The binder covers a largely helical surface of SecA, the ATPase subunit of the bacterial preprotein translocase, where charged side chains lie among aromatic and aliphatic ones. All structures and binding effects here are computed, and none has been measured.

The target sequence is MSLYKNWTDMVVKYVKEKGEDAFWDEYSKIEKGIYIEILSKHEEVVKTTIAELSKKHNGTEEFIMGFVDGINDSLNVQHDLETIEATTELTFDINLEKLYFNMLDAKAEYLFTLPQWDGIFSQDKRKEIEKEYKESKIVRNDNKVGRNDPCPCGSGKKYKKCCGK

The starting binder, a nanobody, is EVQLVESGGGLVQPGGSLRLSCAASGYGAIFKLMGWYRQAPGKGREFVAAINIYGGTEYADSVKGRFTISRDNSKNTVYLQMNSLRAEDTAVYYCAAPRLRFYGESYWGQGTQVTVSS

Computed backbone of the complex, before any changes:
């Protein structure tokens, strides 16, 4: 039984017993603490284990597995989540621009507004990433707005006379 | 944008059956957790069932043995088979999934009405 499977099983049990809001409130506190440490140190490469992170941040190994699951897409070299055990040595070679982008995509305001980002990216760089994110949402939208359709901004104007100028 | 669209609601007599579907579309991977919630008039939203990516499930005690949640990952769709329906099952049923990677707002469907009445 992999730690990844144990994490996903625990989530369904927790949500049934205590509700989704309680689960995410508890999980996000552990997650935020880990990101605060990573961002404040400006470490390019973090080498650790789930057992070490669990002890350091006072979270269960399943919650730490949740953190690993969450950051994996933002690493330059991704881990195979199914093979991870609590004592597996993990390398987090973090792509910080992708991490910021992925936090925006998840609408994780509690993370992308962390003041520790100020030491990593300038205001101009963060605006650039935010622009890239907004443009990616337009391209991915299956409902393309026609020029004569109502503008999605809610102005009541045709798209061509508002956001599509 | 990720969208969750429920279908399969309707009017049914007590003891009847319905099958709800929730289709997910948009950018992203298969959801790791999907669930069903319901809200009766004048009441808060309550948990009905959840399923994880491995097929592990949990049910509210009030529906256990009557409802079955399942998923088809090739279609990114979750189902709720509701058997032996009772008047107290009348509610709007919502599909929900948490956002990818981080805690954020969960994605919610618009809901589908289930009415159990003779």

Residues are numbered sequentially along each chain, not by an antibody scheme. Mutations are always in the binder, and each variant is built on and compared with the best design so far.

## Positions 103 and 106

What does Y103I/S106D do in CDR3? It is predicted to impair binding severely. Ile103 keeps the tyrosine's contacts with the target's Trp24, Ser28 and Tyr110. However, Ser106's hydrogen bond to target Glu20 gives way to an aspartate beside that glutamate, so repulsion is a plausible cause.

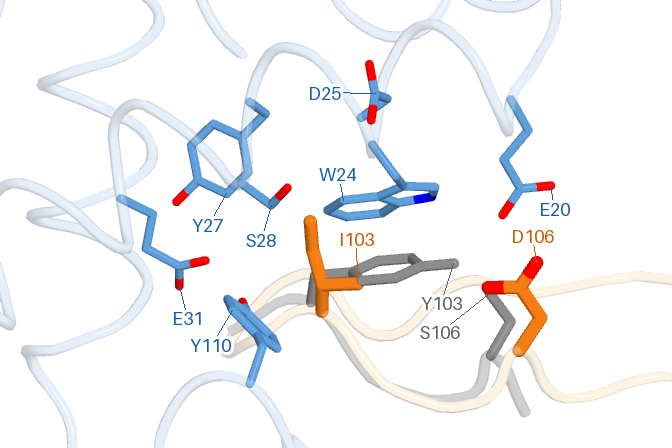
Y103I/S106D near target Glu20, Trp24 and Tyr110, with old side chains gray, new ones orange and target residues blue. Throughout, dashed lines are the polar contacts of just the one model drawn; the discussion ignores those that don't recur across predictions.

## Positions 52 and 103

Is there room for the larger side chains of N52R/Y103W? The pair is expected to hurt badly, and no reliable complex emerges. In CDR2, Asn52 had hydrogen-bonded to target Asp9 and the backbone of Thr8. Either replacement might crowd its site.

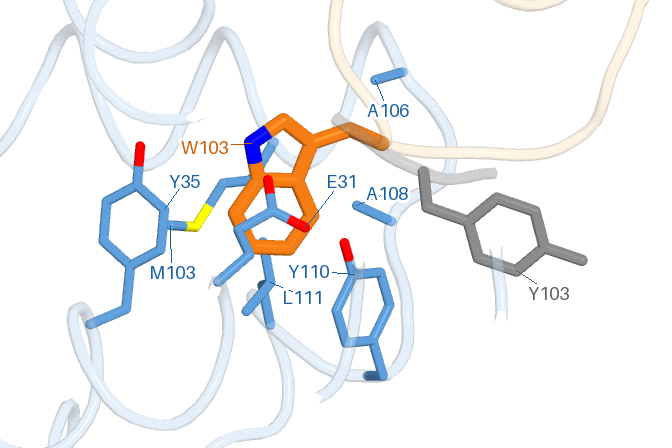
Y103W laid onto the earlier pose, near target Tyr35, Met103 and Tyr110.

## Positions 58 and 100

How does E58D/L100Y fare? It is predicted to impair binding. Glu58 in CDR2 lies along the target's Val12, Lys13 and Lys16, whereas the shorter aspartate reaches only Lys16, albeit with a salt bridge. Tyr100 merely grazes the target, so the lost reach may matter most.

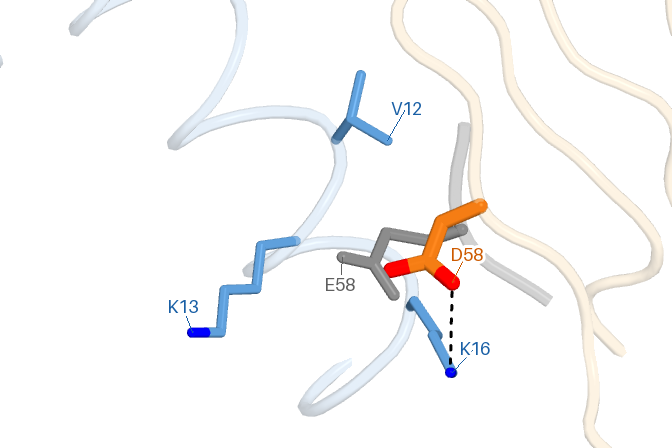
E58D beside target Val12, Lys13 and Lys16.

## Positions 100 and 103

What if L100D/Y103E puts two acids into CDR3? A large loss of binding is predicted. Position 100 still has no lasting contact, while Glu103 gives up the tyrosine's hold on target Trp24 and its backbone hydrogen bond to Tyr110. A carboxylate probably suits these aromatic neighbors poorly.

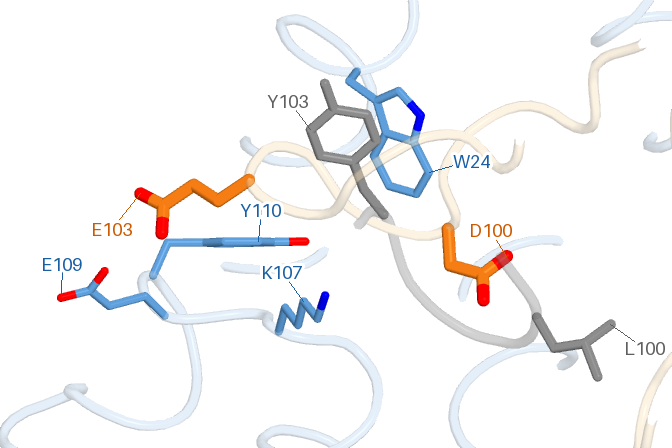
Y103E/L100D with the old binder laid onto the new pose, near target Trp24, Lys107 and Tyr110.

## Positions 51 and 58

Can CDR2 take two leucines, I51L/E58L? This is expected to hurt greatly, and the binder finds no dependable placement. Ile51 only brushed target Val12, but Leu58 removes a negative charge beside two target lysines, a possible explanation.

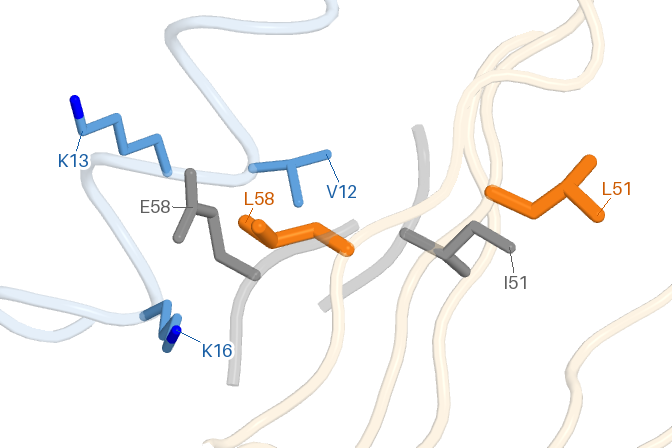
E58L/I51L with target Val12, Lys13 and Lys16.

## Positions 58 and 99

And with a different partner, as E58L/R99K? Binding is again predicted to be severely impaired, with no trustworthy pose. Lys99 preserves the charge of an arginine that lay against target Ala106 and Lys107. Suspicion falls on the shared E58L, though it is never tested alone.

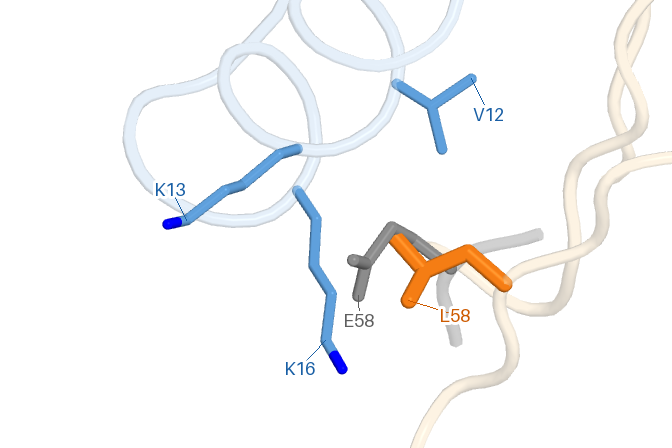
E58L beside target Val12, Lys13 and Lys16.

## Positions 54 and 102

What follows when Y54D/F102Q makes two aromatic residues polar? The change is expected to hurt badly, leaving no credible complex. Tyr54 had hydrogen-bonded to target Glu82, which an aspartate could repel. Phe102 had nestled among the target's Tyr35, Met103 and Leu111.

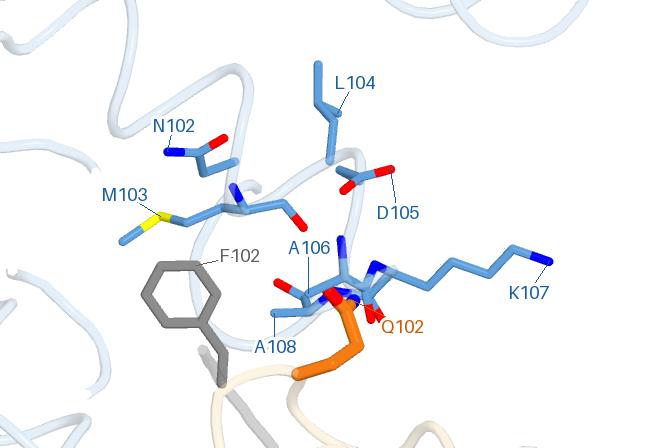
F102Q laid onto the earlier pose, near target Asn102, Met103 and Ala106.

## Positions 54 and 56

How does CDR2 respond to Y54H/G56S? The pair is predicted to improve binding. His54 stays against target Tyr4 and Lys5, keeps the hydrogen bond to Glu82 and adds one to Thr8. Ser56 gives target Asp9 a hydrogen bond that glycine did not, and binder Asn52 gains another to Thr8. This richer polar network may explain the gain, and both mutations are carried forward.

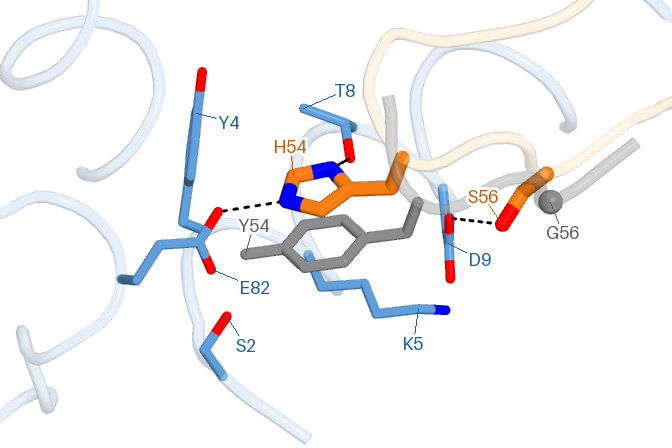
Y54H/G56S with target Tyr4, Lys5, Thr8, Asp9 and Glu82.

## Positions 52 and 103, with charges

What comes of adding opposite charges with N52D/Y103R? It is expected to hurt. Arg103 forms a salt bridge with target Asp25 and stays against Trp24 and Tyr110. Asp52, however, faces target Asp9 with a like charge where asparagine made a hydrogen bond, which may outweigh the new bridge.

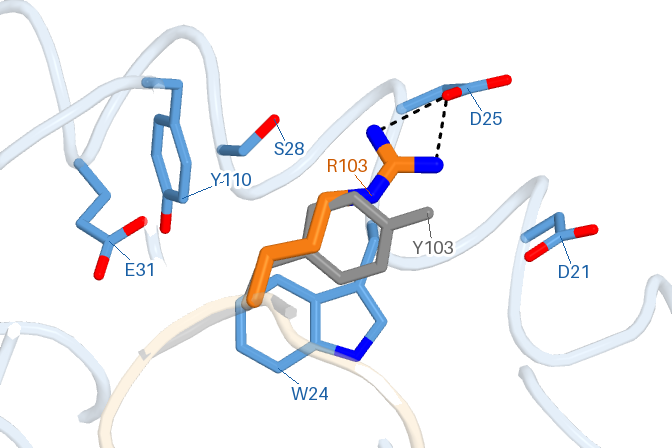
Y103R near target Trp24, Asp25 and Tyr110.

## Positions 52 and 54

Where does N52D/H54F lead? The prediction is sharply impaired binding. Asp52 again sits close to target Asp9, and Phe54, lacking polar ring atoms, loses histidine's hydrogen bonds to target Thr8 and Glu82. Either could contribute.

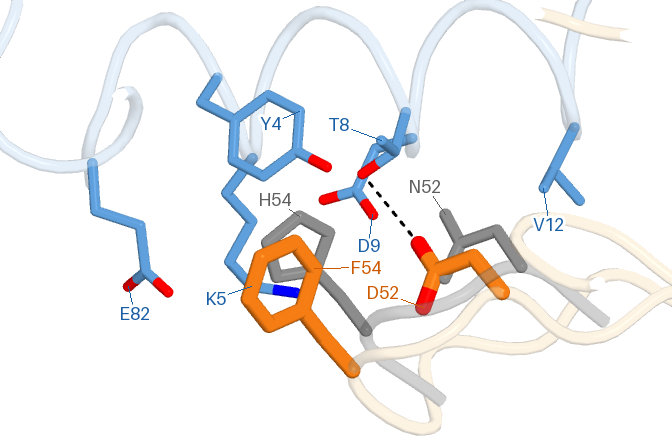
H54F/N52D with target Thr8, Asp9 and Glu82.

## Positions 52 and 56

What about N52D/S56N? It is expected to hurt considerably. Asp52 retains a hydrogen bond to target Thr8, but Asn56 only skims the surface, and neither now bonds to target Asp9. Leaving that carboxylate without these donors is probably costly.

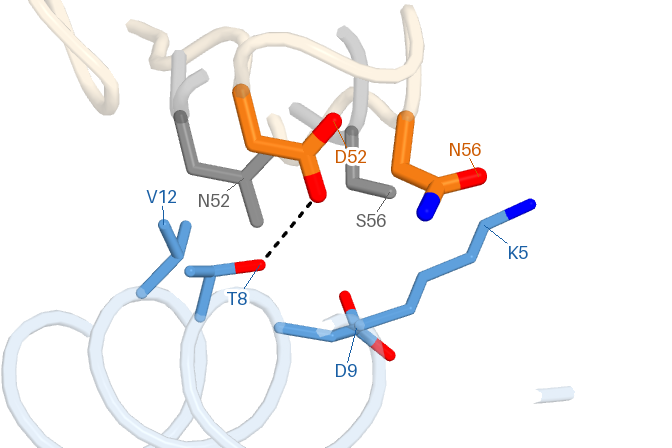
N52D/S56N near target Lys5, Thr8 and Asp9.

## Positions 58 and 103

Does the interface accept the hydrophobic pair E58W/Y103L? A steep drop in binding is predicted, and the binder shifts. Trp58 cannot make the salt bridge that Glu58 forms with target Lys16 in the best design so far, and framework Asp61 loses its own bridge there. Leu103 touches target Trp24 but lets go of Tyr110.

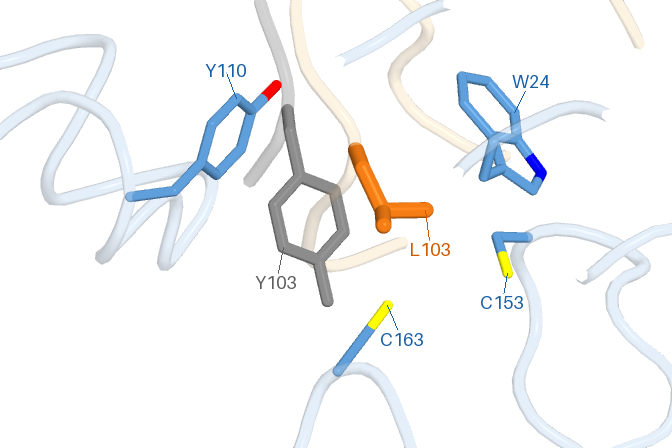
Y103L with the old binder laid onto the new pose, near target Trp24 and Tyr110.

## Positions 59 and 102

What happens with the smaller, polar residues of Y59Q/F102S? Predicted binding hardly changes, and neither is kept. Ser102 abandons the phenylalanine's hydrophobic pocket and touches target Tyr27, while Gln59 in CDR2 gains a backbone hydrogen bond to target Lys16. The contacts do not readily explain why leaving the pocket costs so little.

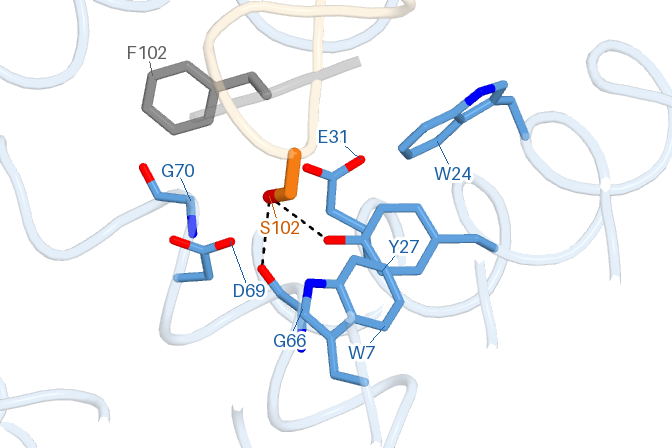
F102S with the old binder laid onto the new pose, near target Trp24, Tyr27 and Glu31.

## Positions 53 and 56

Do two threonines, I53T/S56T, make a difference? They are expected neither to help nor to hurt, and are set aside. Position 53 remains at the fringe of the interface. Thr56 preserves the hydrogen bond to target Asp9 and adds contact with Val12, although binder Asn52 loses a bond to Thr8.

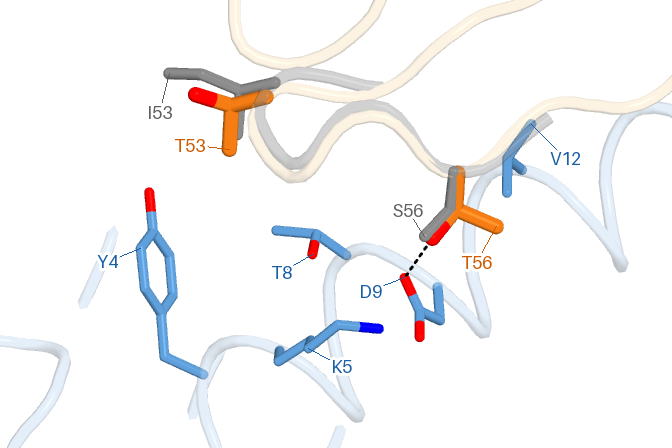
S56T/I53T near target Thr8, Asp9 and Val12.

## Positions 54 and 104

How does H54R/G104D perform? It is predicted to impair binding greatly, with no convincing pose. Arginine may be too long for histidine's place between target Thr8 and Glu82, or aspartate may strain CDR3 where glycine allowed flexibility.

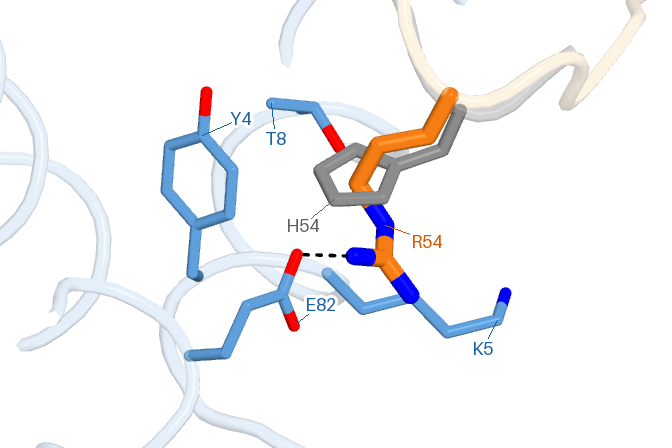
H54R with target Tyr4, Lys5, Thr8 and Glu82.

## Positions 98 and 103

What does P98N/Y103R bring to CDR3? It is expected to help greatly. Asn98 trades proline's contact with target Trp24 for a hydrogen bond to Glu20. Arg103 bridges to target Asp25, lies along Trp24 and keeps the backbone bond to Tyr110. Binder Arg99 also escapes the like charge of target Lys107 and pairs with target Asp105.

Both mutations are carried forward, and neither can claim the credit alone. The result does suggest that Asp52 was the burden in N52D/Y103R.

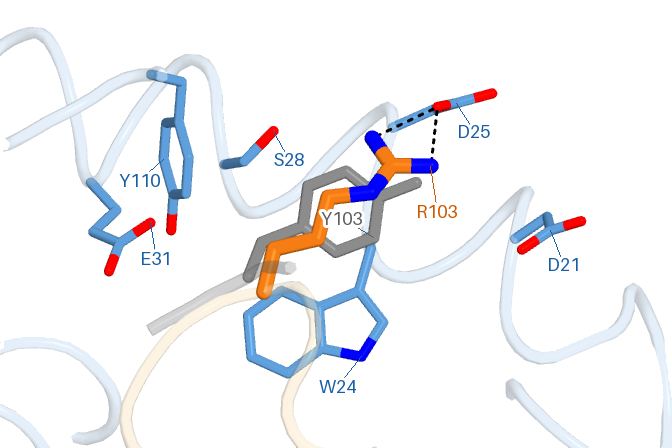
Y103R near target Trp24, Asp25 and Tyr110.

## Positions 29 and 54

What is the effect of A29G/H54F? Binding is predicted to stay about level, and the pair is not adopted. Position 29 in CDR1 has no stable contact either way. Phe54 loses histidine's hydrogen bonds but still rests against target Tyr4, Lys5 and Glu82. Those bonds seem dispensable here, which again points to Asp52 in N52D/H54F.

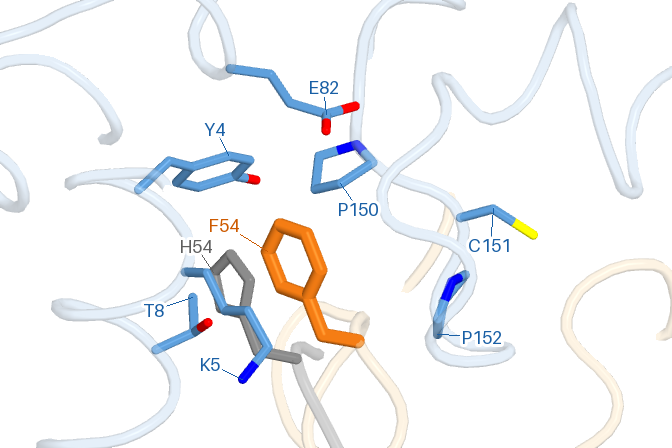
H54F beside target Tyr4, Lys5, Thr8 and Glu82.

## Positions 29 and 33

How does CDR1 take A29P/L33F? Little change in binding is expected, and neither mutation is retained. Pro29 makes no sustained contact. Phe33 extends leucine's contact with target Val12 to Val15, with no evident net benefit.

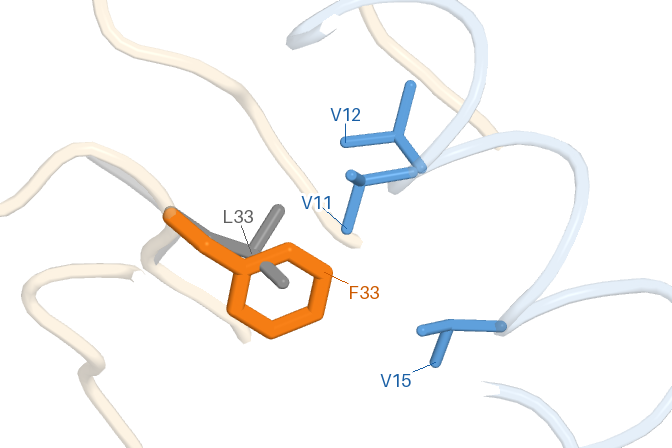
L33F near target Val11, Val12 and Val15.

## What this target wants

The best design overall carries Y54H/G56S/P98N/Y103R and is predicted to bind far better than the start.

Its sequence is EVQLVESGGGLVQPGGSLRLSCAASGYGAIFKLMGWYRQAPGKGREFVAAINIHGSTEYADSVKGRFTISRDNSKNTVYLQMNSLRAEDTAVYYCAANRLRFRGESYWGQGTQVTVSS

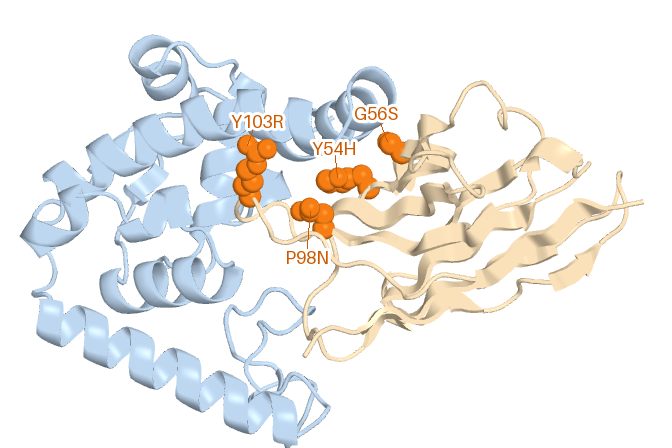
The final complex, with the target pale blue, the binder pale orange and side chains that differ from the start as orange spheres.

In CDR2, the predictions favor neutral hydrogen-bond donors facing target Thr8 and Asp9: asparagine at 52 and serine or threonine at 56. Position 54 takes a ring, histidine or phenylalanine, against target Tyr4 and Lys5. Glutamate at 58 and aspartate at 61 complement the target's lysine patch around Lys16.

In CDR3, they favor Asn98 and Ser106 bonding to target Glu20, together with Arg103 spanning target Trp24, Asp25 and Tyr110. The binder's Arg99 and Arg101 pair with target Asp105. Phe102 fills a hydrophobic pocket, though one variant does about as well without it.

The predictions argue against acids at binder positions 52, 54, 103 and 106, and against shortening Glu58 or making it hydrophobic. Since every mutation came with a partner, these preferences remain inferences.